# Substitutions in a nanobody against rat glutathione S-transferase alpha-4

The starting design is a 116-residue nanobody (VHH) modelled against the C-terminal domain of rat glutathione S-transferase alpha-4. All structures and binding outcomes here are computed, not measured.

Target sequence: DLKERVRIDMYADGTQDLMMMIIGAPFKAPQEKEESLALAVKRAKNRYFPVFEKILKDHGEAFLVGNQLSWADIQLLEAILMVEEVSAPVLSDFPLLQAFKTRISNIPTIKKFLQPGSQRKPPP

Starting nanobody: EVQLVESGGGLVQPGRSLTLSCAASGFTVSEYPMGWYRQAPGKQRELVAAIWRGVTLYADSVKGRFTISRDNAKNSIYLQMNSLRPEDTALYYCAAAGLGTNDKYWGQGTQVTVSS

In silico complex, binder last:
Amino acid sequence: DLKERVRIDMYADGTQDLMMMIIGAPFKAPQEKEESLALAVKRAKNRYFPVFEKILKDHGEAFLVGNQLSWADIQLLEAILMVEEVSAPVLSDFPLLQAFKTRISNIPTIKKFLQPGSQRKPPP
Amino acid sequence: EVQLVESGGGLVQPGRSLTLSCAASGFTVSEYPMGWYRQAPGKQRELVAAIWRGVTLYADSVKGRFTISRDNAKNSIYLQMNSLRPEDTALYYCAAAGLGTNDKYWGQGTQVTVSS
């Protein structure tokens, strides 16, 4: 269990590199931006998301580690949301990750944290 | 109209700290990748730090010394600069960029001078 936790934390930390690639891309030249974003989506679909989909399947689908929210869940949610900004259908092959996204996003503290500035005009 | 207004620059001695602020209007900072650039005399403008959602990025030369942050209530971003060195002397710019566009928005810049 401790070894599995370390493995999950290592994969979640690895998504930080993926997210840094995405956040840095808008500041690159246009061709480099497009190449970096395409690579990020490819890595998410081929390296990270299959691993997390299997973890959720094997673990019973609520949280990545144990039976309560952990840092790994937050890291994975952020990675999912960032990759979806680049490629909307990225989770099409990952139904457990789709459910995970919805489940974690609706936890009240997370939902407040994720509240976008897309609520553009405050009420009068 | 999109505006980015930097402030907080100045003359400081090496080893001291400064906080730069960037107030944005015409858009919501939490919806765009935001960053700080700097341009030293005779050099190209370089990205120093960027933030989007909960993720940050730093140039190697400032990692561990500079911290970017965002305050959504004030529609602003900040750059905390600690352990300043003469090499940090530059005009610092706030920038907003989009994932779906190649346009960038820039402020006018704020000068930071680190000298004895």
């Amino acid at each position: 269990d401790l070894k599995e936790r370390v493995r999950i934390d290592m994969y979640a930390d690895g998504t930080q590199d993926l997210m840094m690639m995405i956040i840095g891309a808008p500041f690159k030249a246009p061709q480099e931006k497009e190449e970096s974003l395409a690579l990020a989506v490819k890595r998410a679909k081929n390296r990270y998301f299959p691993v997390f989909e299997k973890i959720l399947k094997d673990h019973g689908e609520a949280f990545l580690v144990g039976n309560q929210l952990s840092w790994a869940d937050i890291q994975l949610l952020e990675a999912i949301l960032m990759v979806e900004e680049v490629s909307a259908p990225v989770l099409s092959d990952f139904p457990l990750l789709q459910a995970f996204k919805t489940r974690i996003s609706n936890i009240p503290t997370i939902k407040k944290f994720l509240q976008p500035g897309s609520q553009r005009k405050p009420p009068p | 109209e999109v505006q980015l207004v930097e402030s907080g620059g100045g003359l400081v001695q090496p080893g001291r700290s400064l906080t730069l602020s960037c107030a944005a209007s015409g858009f919501t900072v939490s919806e765009y990748p935001m960053g700080w650039y700097r341009q030293a005399p005779g050099k190209q403008r370089e990205l120093v730090a960027a933030i989007w959602r909960g993720v940050t990025l730093y140039a190697d030369s400032v990692k561990g010394r500079f911290t970017i942050s965002r305050d959504n209530a004030k529609n602003s971003i900040y750059l905390q600069m600690n352990s300043l060195r003469p090499e940090d002397t530059a005009l610092y710019y706030c920038a907003a960029a989009g994932l779906g566009t190649n346009d960038k928005y820039w402020g006018q810049g704020t000068q930071v001078t680190v000298s004895s």

Numbering runs sequentially along each chain and follows no antibody scheme.

The nanobody sits on a mostly helical surface. The target's Phe27 is surrounded by binder residues Pro33, Tyr37, Leu47, Ala50, Ala97 and Lys104. In the binder's CDR2 loop, Trp52, Val55 and Leu57 cover a hydrophobic patch made of target Met19, Met20, Ile23 and Met82, while Arg53 forms a salt bridge with target Glu85. The CDR3 backbone hydrogen-bonds to target Lys33.

Each variant is built from the best design so far, called the incumbent, and compared with it.

## E31F

With E31F, predicted binding comes out far weaker than for the starting design. Glu31 in CDR1 rests against Gly117 in a target loop, and with phenylalanine there the nanobody has no reliable placement. A large nonpolar ring may be a poor partner for the loop's polar backbone. Glu31 stays.

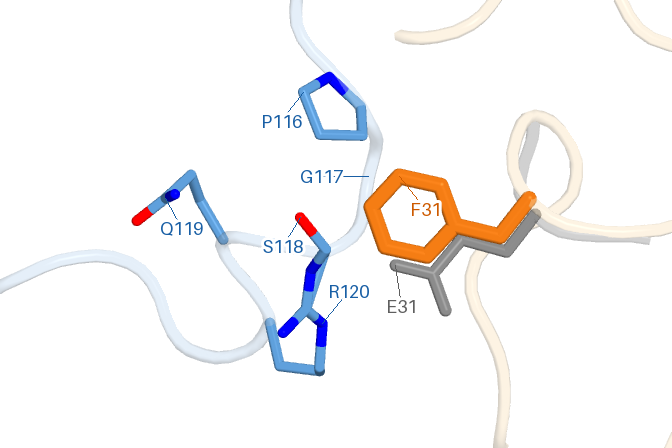
E31F laid onto the earlier pose near target Gly117 and Gln119, with the old side chain gray, the new one orange and target residues blue. These views use one predicted model apiece and draw its polar contacts as dashes; the description keeps to bonds found in a majority of the models.

## A97L

The A97L variant is predicted to be a much weaker binder than the incumbent. Ala97 in CDR3 lies against target Pro26 and Phe27, and the leucine version finds no convincing pose. Both side chains are hydrophobic, so the likely problem is room: a methyl group fits where a longer, branched chain may not.

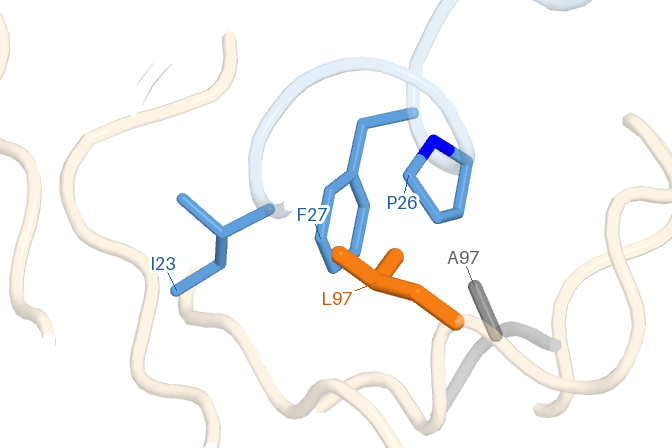
A97L laid onto the earlier pose, beside target Ile23, Pro26 and Phe27.

## V55I

Given V55I, modelled binding drops sharply. The binder's Val55 touches target Met19, Ile23 and Met82. Isoleucine adds only a methylene group and looks well suited to such neighbors, yet the complex becomes uncertain. The contacts do not explain so large a loss, and valine is retained.

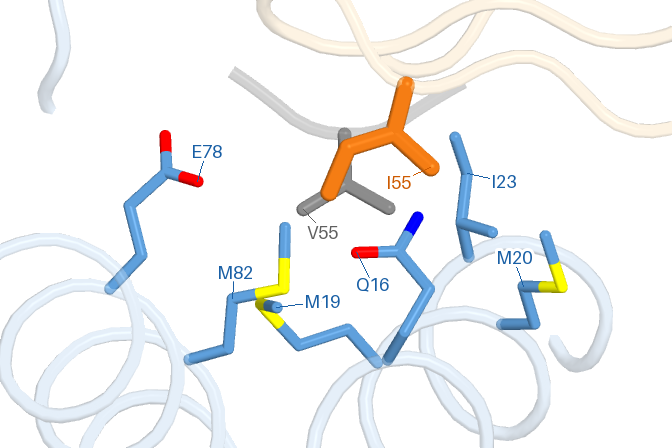
V55I among target Met19, Met20, Ile23 and Met82.

## K104H

The computed effect of K104H is greatly reduced engagement of the target. Lys104 in CDR3 leans on target Phe27, whereas the histidine variant cannot be placed with confidence. Lysine offers a long, flexible hydrocarbon stem, which a shorter, stiffer imidazole side chain may be unable to replace.

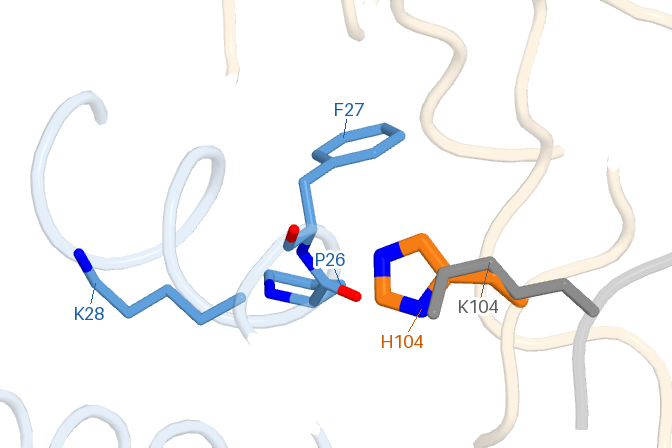
K104H next to target Pro26, Phe27 and Lys28.

## V55I+T56H

Introducing V55I+T56H is expected to lower binding severely. In the incumbent's CDR2, Val55 sits on the hydrophobic patch and Thr56 only grazes target Met20 and Ile23. The variant has no dependable pose. V55I alone already does badly, so histidine evidently fails to rescue it, but its own effect is unknown. The starting design remains the incumbent.

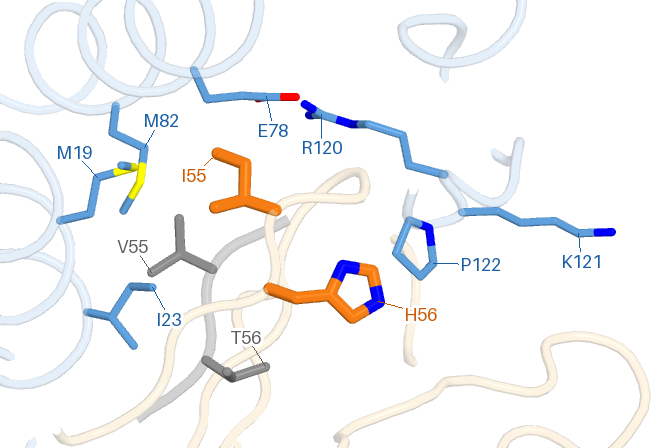
V55I+T56H with target Met19, Ile23, Glu78, Met82 and Arg120.

## S30G

S30G yields a tighter predicted binder and becomes the incumbent. Ser30 in CDR1 makes only glancing contact with target Gly117, and Gly30 is similarly marginal against target Pro122. The larger change is a shift of the whole nanobody. Binder Leu47 reaches target Met20 and binder Trp52 gains a hydrogen bond to target Glu85, although binder Arg53 moves near the like-charged target Arg120. Meanwhile, binder Pro33 leaves target Pro26 and Phe27, and binder Tyr37 loses its hydrogen bond to the Phe27 backbone.

Glycine permits backbone shapes that other residues resist, so the benefit plausibly comes from letting the loop settle differently.

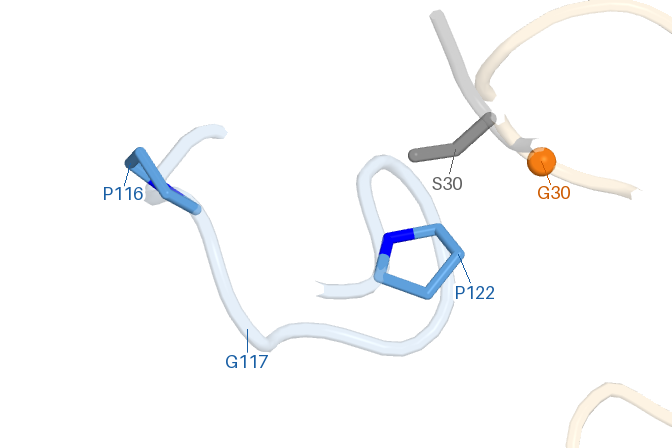
S30G near target Pro116, Gly117 and Pro122.

## A50F

With A50F, computed binding is far weaker than for the S30G incumbent. In this pose the binder's Ala50 meets target Ile23, and the phenylalanine variant has no well-defined docking. The ring probably needs more space than the two surfaces leave, so alanine is kept.

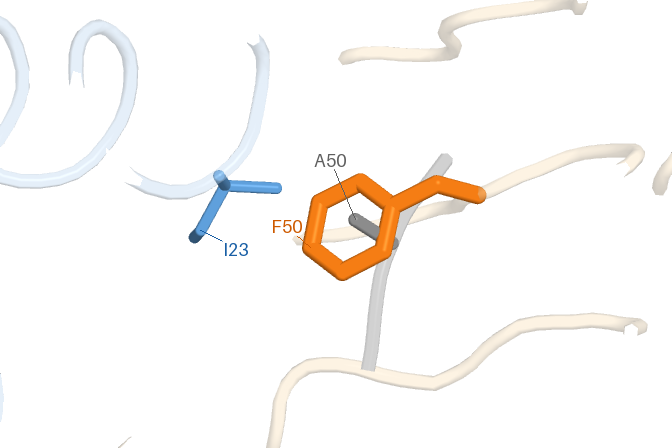
A50F beside target Ile23.

## W52Y+R53W

The W52Y+R53W variant is the stronger binder by prediction. Binder Trp52 lies against target Met82 and Glu85 and hydrogen-bonds to the latter. Tyr52 keeps both kinds of contact with Glu85 and also touches target Ile23. Binder Arg53 has a salt bridge to that glutamate, but it sits close to the positive target residues Arg120 and Lys121. Trp53 gives up the bridge and rests against Arg120, which plausibly trades repulsion for a favorable pairing of aromatic ring and arginine.

The pose shifts again, restoring the contacts of binder Pro33 and Tyr37 around target Phe27, while binder Leu47 and Ala50 leave target Met20 and Ile23, respectively. Neither substitution can be credited alone. Both are carried forward with S30G.

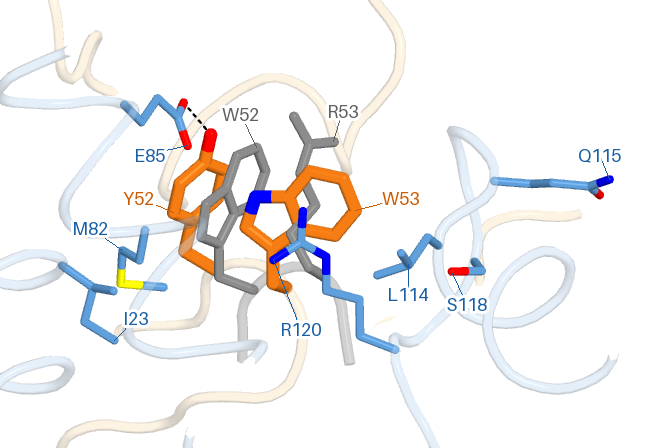
W52Y+R53W with target Ile23, Met82, Glu85 and Arg120.

## L99D+G100V

Predicted binding falls steeply with L99D+G100V. Leu99 in CDR3 nestles among target Ile22, Pro26, Leu37, Glu85 and Val86, with its backbone bonded to target Lys33. Its neighbor Gly100 has no consistent contact. The variant gives no trustworthy complex. Placing aspartate in a largely nonpolar site beside a glutamate is a likely cost, though the valine's share cannot be separated.

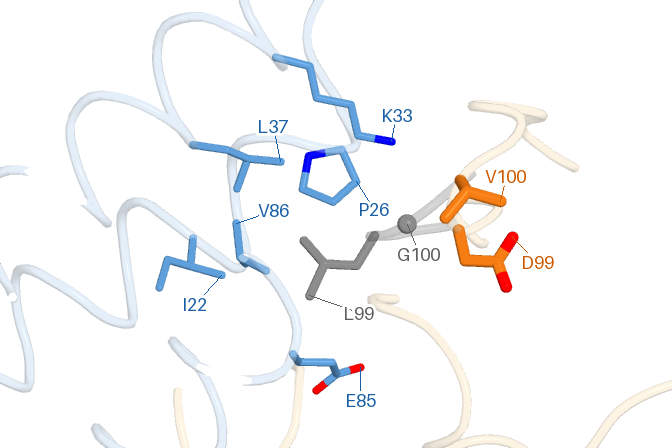
L99D+G100V laid onto the earlier pose, among target Ile22, Lys33, Leu37, Glu85 and Val86.

## Y52M

The modelled effect of Y52M is a large reduction in binding. Binder Met52 still touches target Ile23 and also lies against target Met82, but tyrosine's packing and hydrogen bond with target Glu85 are gone. Binder Leu99 also loses hold of target Leu37 and Val86. Hydrophobic contact alone appears insufficient here, and Tyr52 stays.

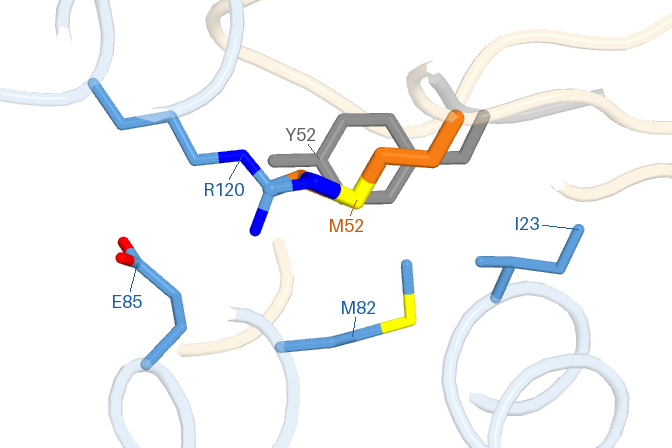
Y52M facing target Ile23, Met82 and Glu85.

## G35E

Introducing G35E is predicted to lower binding greatly. The binder's Gly35 only brushes target Phe27, yet with glutamate the nanobody's placement becomes unreliable. A residue with little contact may matter for the space it leaves: glutamate would bring both bulk and charge next to the target's ring.

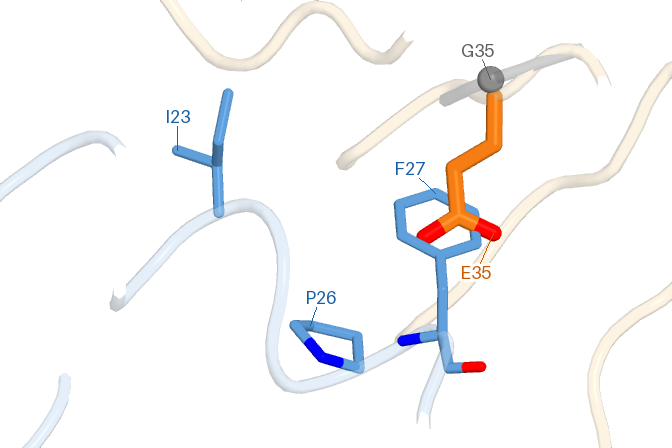
G35E laid onto the earlier pose, near target Ile23, Pro26 and Phe27.

## V55W+G98Q

V55W+G98Q yields a binder computed to be about equivalent to the incumbent. Binder Trp55 keeps valine's contacts with target Met19, Met20 and Ile23, reaches target Gln16 and hydrogen-bonds to target Glu78. In CDR3, Gln98 preserves glycine's backbone bond to target Lys33. Elsewhere, framework Asn72 gains hydrogen bonds and packing with target Gln119, while binder Leu99 loses target Leu37.

The added contacts bring no clear advantage, and the two substitutions could be offsetting each other. Neither is carried forward.

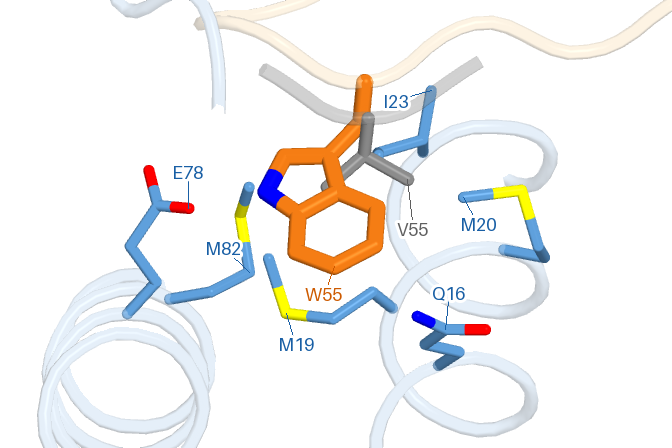
V55W with target Gln16, Met19, Met20, Ile23 and Glu78.

## Y52R

With Y52R, predicted binding comes out far below the incumbent's. Binder Arg52 retains contact with target Ile23 and forms a salt bridge to target Glu85 in place of tyrosine's hydrogen bond and packing. Binder Asn72 lets go of target Gly117, and binder Leu99 of target Leu37. A complementary charge apparently cannot stand in for the aromatic ring.

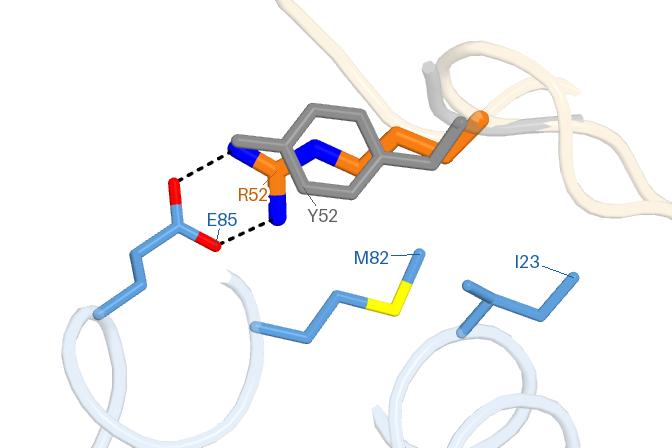
Y52R facing target Ile23, Met82 and Glu85.

## Y52L

The Y52L variant is modelled as much the weaker binder. Like methionine, leucine touches target Ile23 and Met82 but does not engage target Glu85. Binder Val55 gains contact with Met82, while binder Asn72 loses its bond to the target's Gly117 backbone and binder Leu99 slips from target Leu37 and Val86. Together, these replacements suggest that position 52 needs both a ring and a hydrogen-bond donor.

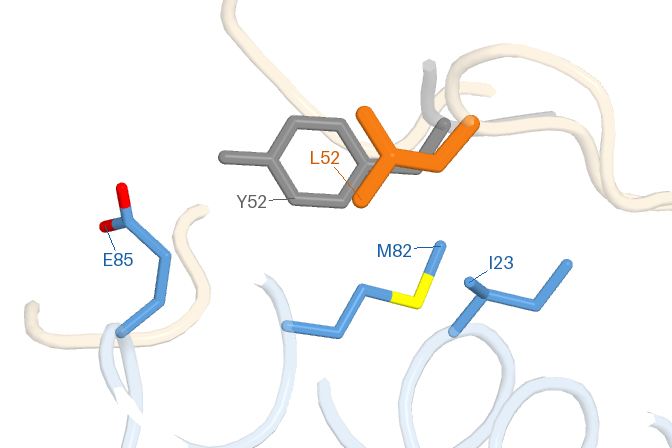
Y52L beside target Ile23, Met82 and Glu85.

## A50M

Given A50M, computed binding drops a long way. The incumbent's Ala50 touches target Phe27, and methionine extends that contact to target Ile23. Other contacts appear too, including binder Ala95 with target Phe27 and binder Trp53 with target Glu85. However, binder Pro33 and Leu47 come off the Phe27 ring, and binder Tyr37 loses its bond to that residue's backbone. As with A50F, extra bulk seems to disrupt a close fit.

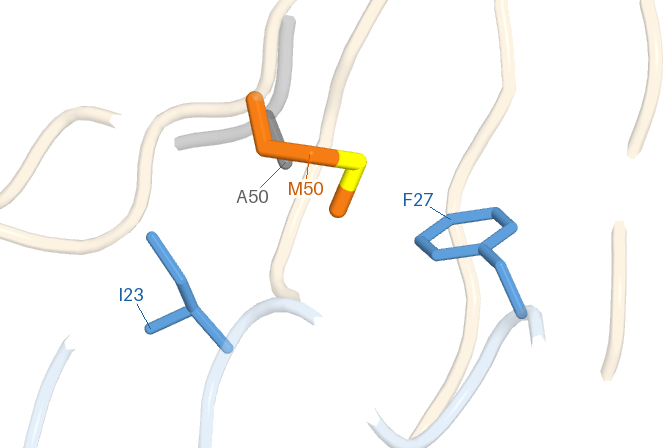
A50M next to target Ile23 and Phe27.

## V55F

The predicted effect of V55F is much poorer engagement of the target. Binder Phe55 keeps target Met19 and Ile23 but exchanges target Met20 for Glu78, and the nanobody shifts. Binder Leu47, Ala50 and Leu57 gain contacts along the target helix, while binder Pro33 leaves target Pro26 and Phe27 and binder Tyr37 loses its hydrogen bond.

Size alone is an unlikely explanation, since tryptophan is tolerated alongside G98Q. One possible difference is that tryptophan can donate a hydrogen bond to target Glu78 and phenylalanine cannot.

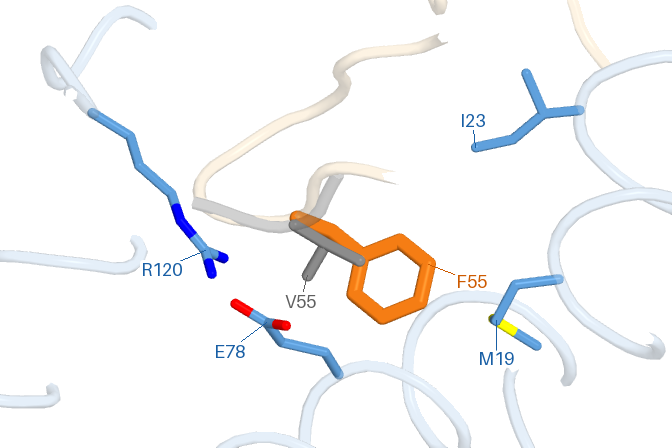
V55F, with the old binder laid onto the new pose, near target Met19, Ile23, Glu78 and Arg120.

## T101S+N102D

Introducing T101S+N102D is expected to leave binding about intact. Binder Thr101 bonds to target Lys33 through its backbone, and serine does the same. Binder Asp102, like the asparagine it replaces, only skims that lysine, which may be why the added negative charge brings no clear benefit. The incumbent is unchanged.

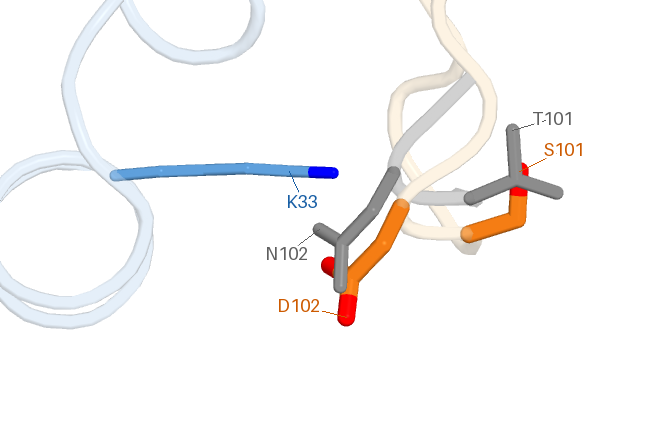
T101S+N102D near target Lys33.

## G100L

G100L yields a tighter binder in the model and joins S30G, W52Y and R53W in the incumbent. Gly100 in CDR3 has no persistent target contact, and leucine only lightly touches target Lys33, Glu85 and Val86. Packing against Glu85 passes from binder Tyr52 and Leu99 to Trp53. These small changes do not clearly explain the gain. One possibility is that replacing glycine steadies the loop.

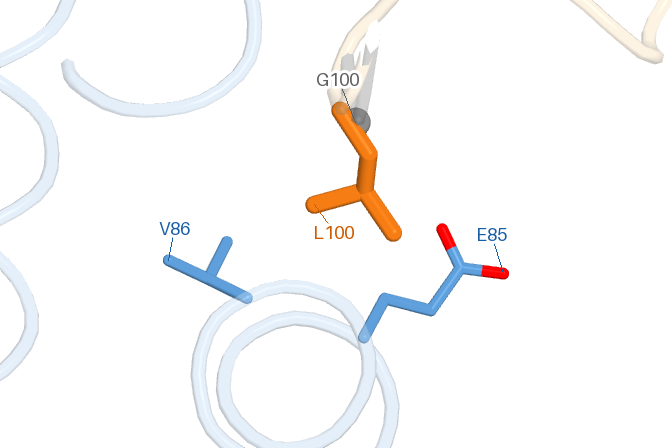
G100L beside target Glu85 and Val86.

## L100T

With L100T, predicted binding comes out about equal to the incumbent's. Threonine makes the same faint contacts with target Lys33, Glu85 and Val86. Packing against Glu85 returns from binder Trp53 to Tyr52 and Leu99, Tyr52 leaves target Met82, and the backbone of framework Arg70 bonds to target Gln119. Because a small polar residue serves about as well as leucine, having a side chain here may matter more than its hydrophobicity. Leu100 is retained.

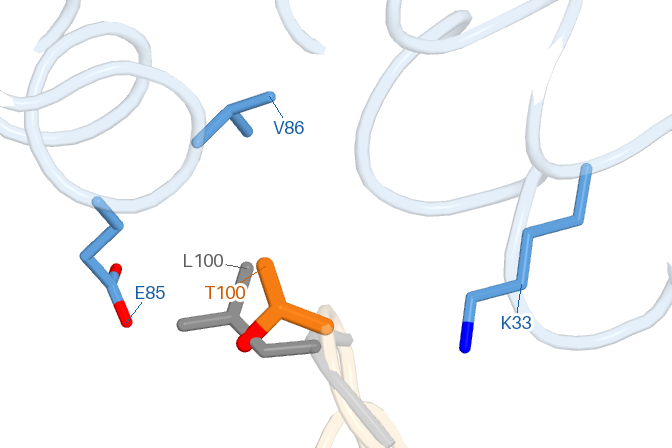
L100T beside target Lys33, Glu85 and Val86.

## S30G+W52Y+R53W+G100L

The best design overall carries S30G+W52Y+R53W+G100L. It is predicted to bind far better than the starting design, and its interface is modelled with confidence.

Its sequence: EVQLVESGGGLVQPGRSLTLSCAASGFTVGEYPMGWYRQAPGKQRELVAAIYWGVTLYADSVKGRFTISRDNAKNSIYLQMNSLRPEDTALYYCAAAGLLTNDKYWGQGTQVTVSS

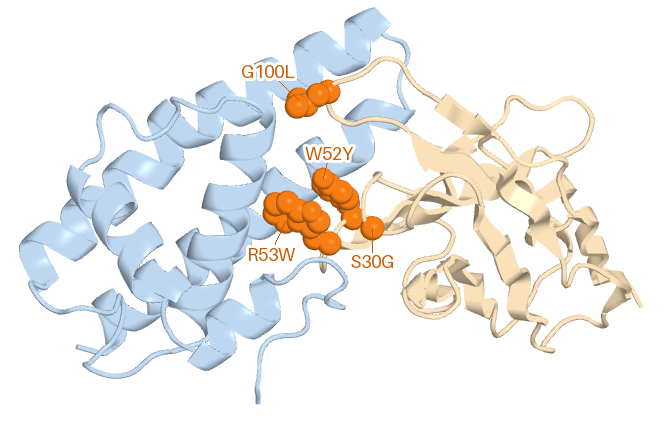
The whole final complex, with the target pale blue, the binder pale orange and the side chains that differ from the start as orange spheres.

## What this target wants from a binder

The predictions favor a close fit around target Pro26 and Phe27, supplied by binder Pro33, Tyr37, Leu47, Ala50 and Ala97. Binder Tyr37 and Lys104 add hydrogen bonds to the target backbone there. Small residues are preferred at binder positions 35, 50 and 97, where every enlargement tried does far worse.

In CDR2, they favor an aromatic hydrogen-bond donor at position 52, directed at target Glu85. Tyrosine works well together with Trp53, which spreads across target Glu78, Leu81, Met82, Glu85 and Arg120. Binder Val55 and Leu57 cover the nonpolar surface around target Met20 and Ile23, while framework Asn72 bonds to the backbone of target Gly117 and Ser118.

In CDR3, they favor a hydrophobic Leu99 against target Ile22, Pro26, Leu37 and Val86, with the backbone at binder positions 98, 99 and 101 holding target Lys33. At the edge of the interface, glycine is preferred to serine at binder position 30, while leucine or threonine suits position 100.

The binder changes to avoid, by these predictions, are bulk crowding target Phe27, a nonaromatic residue at 52, isoleucine or phenylalanine at 55, phenylalanine at 31, histidine at 104, and aspartate at 99 paired with valine at 100.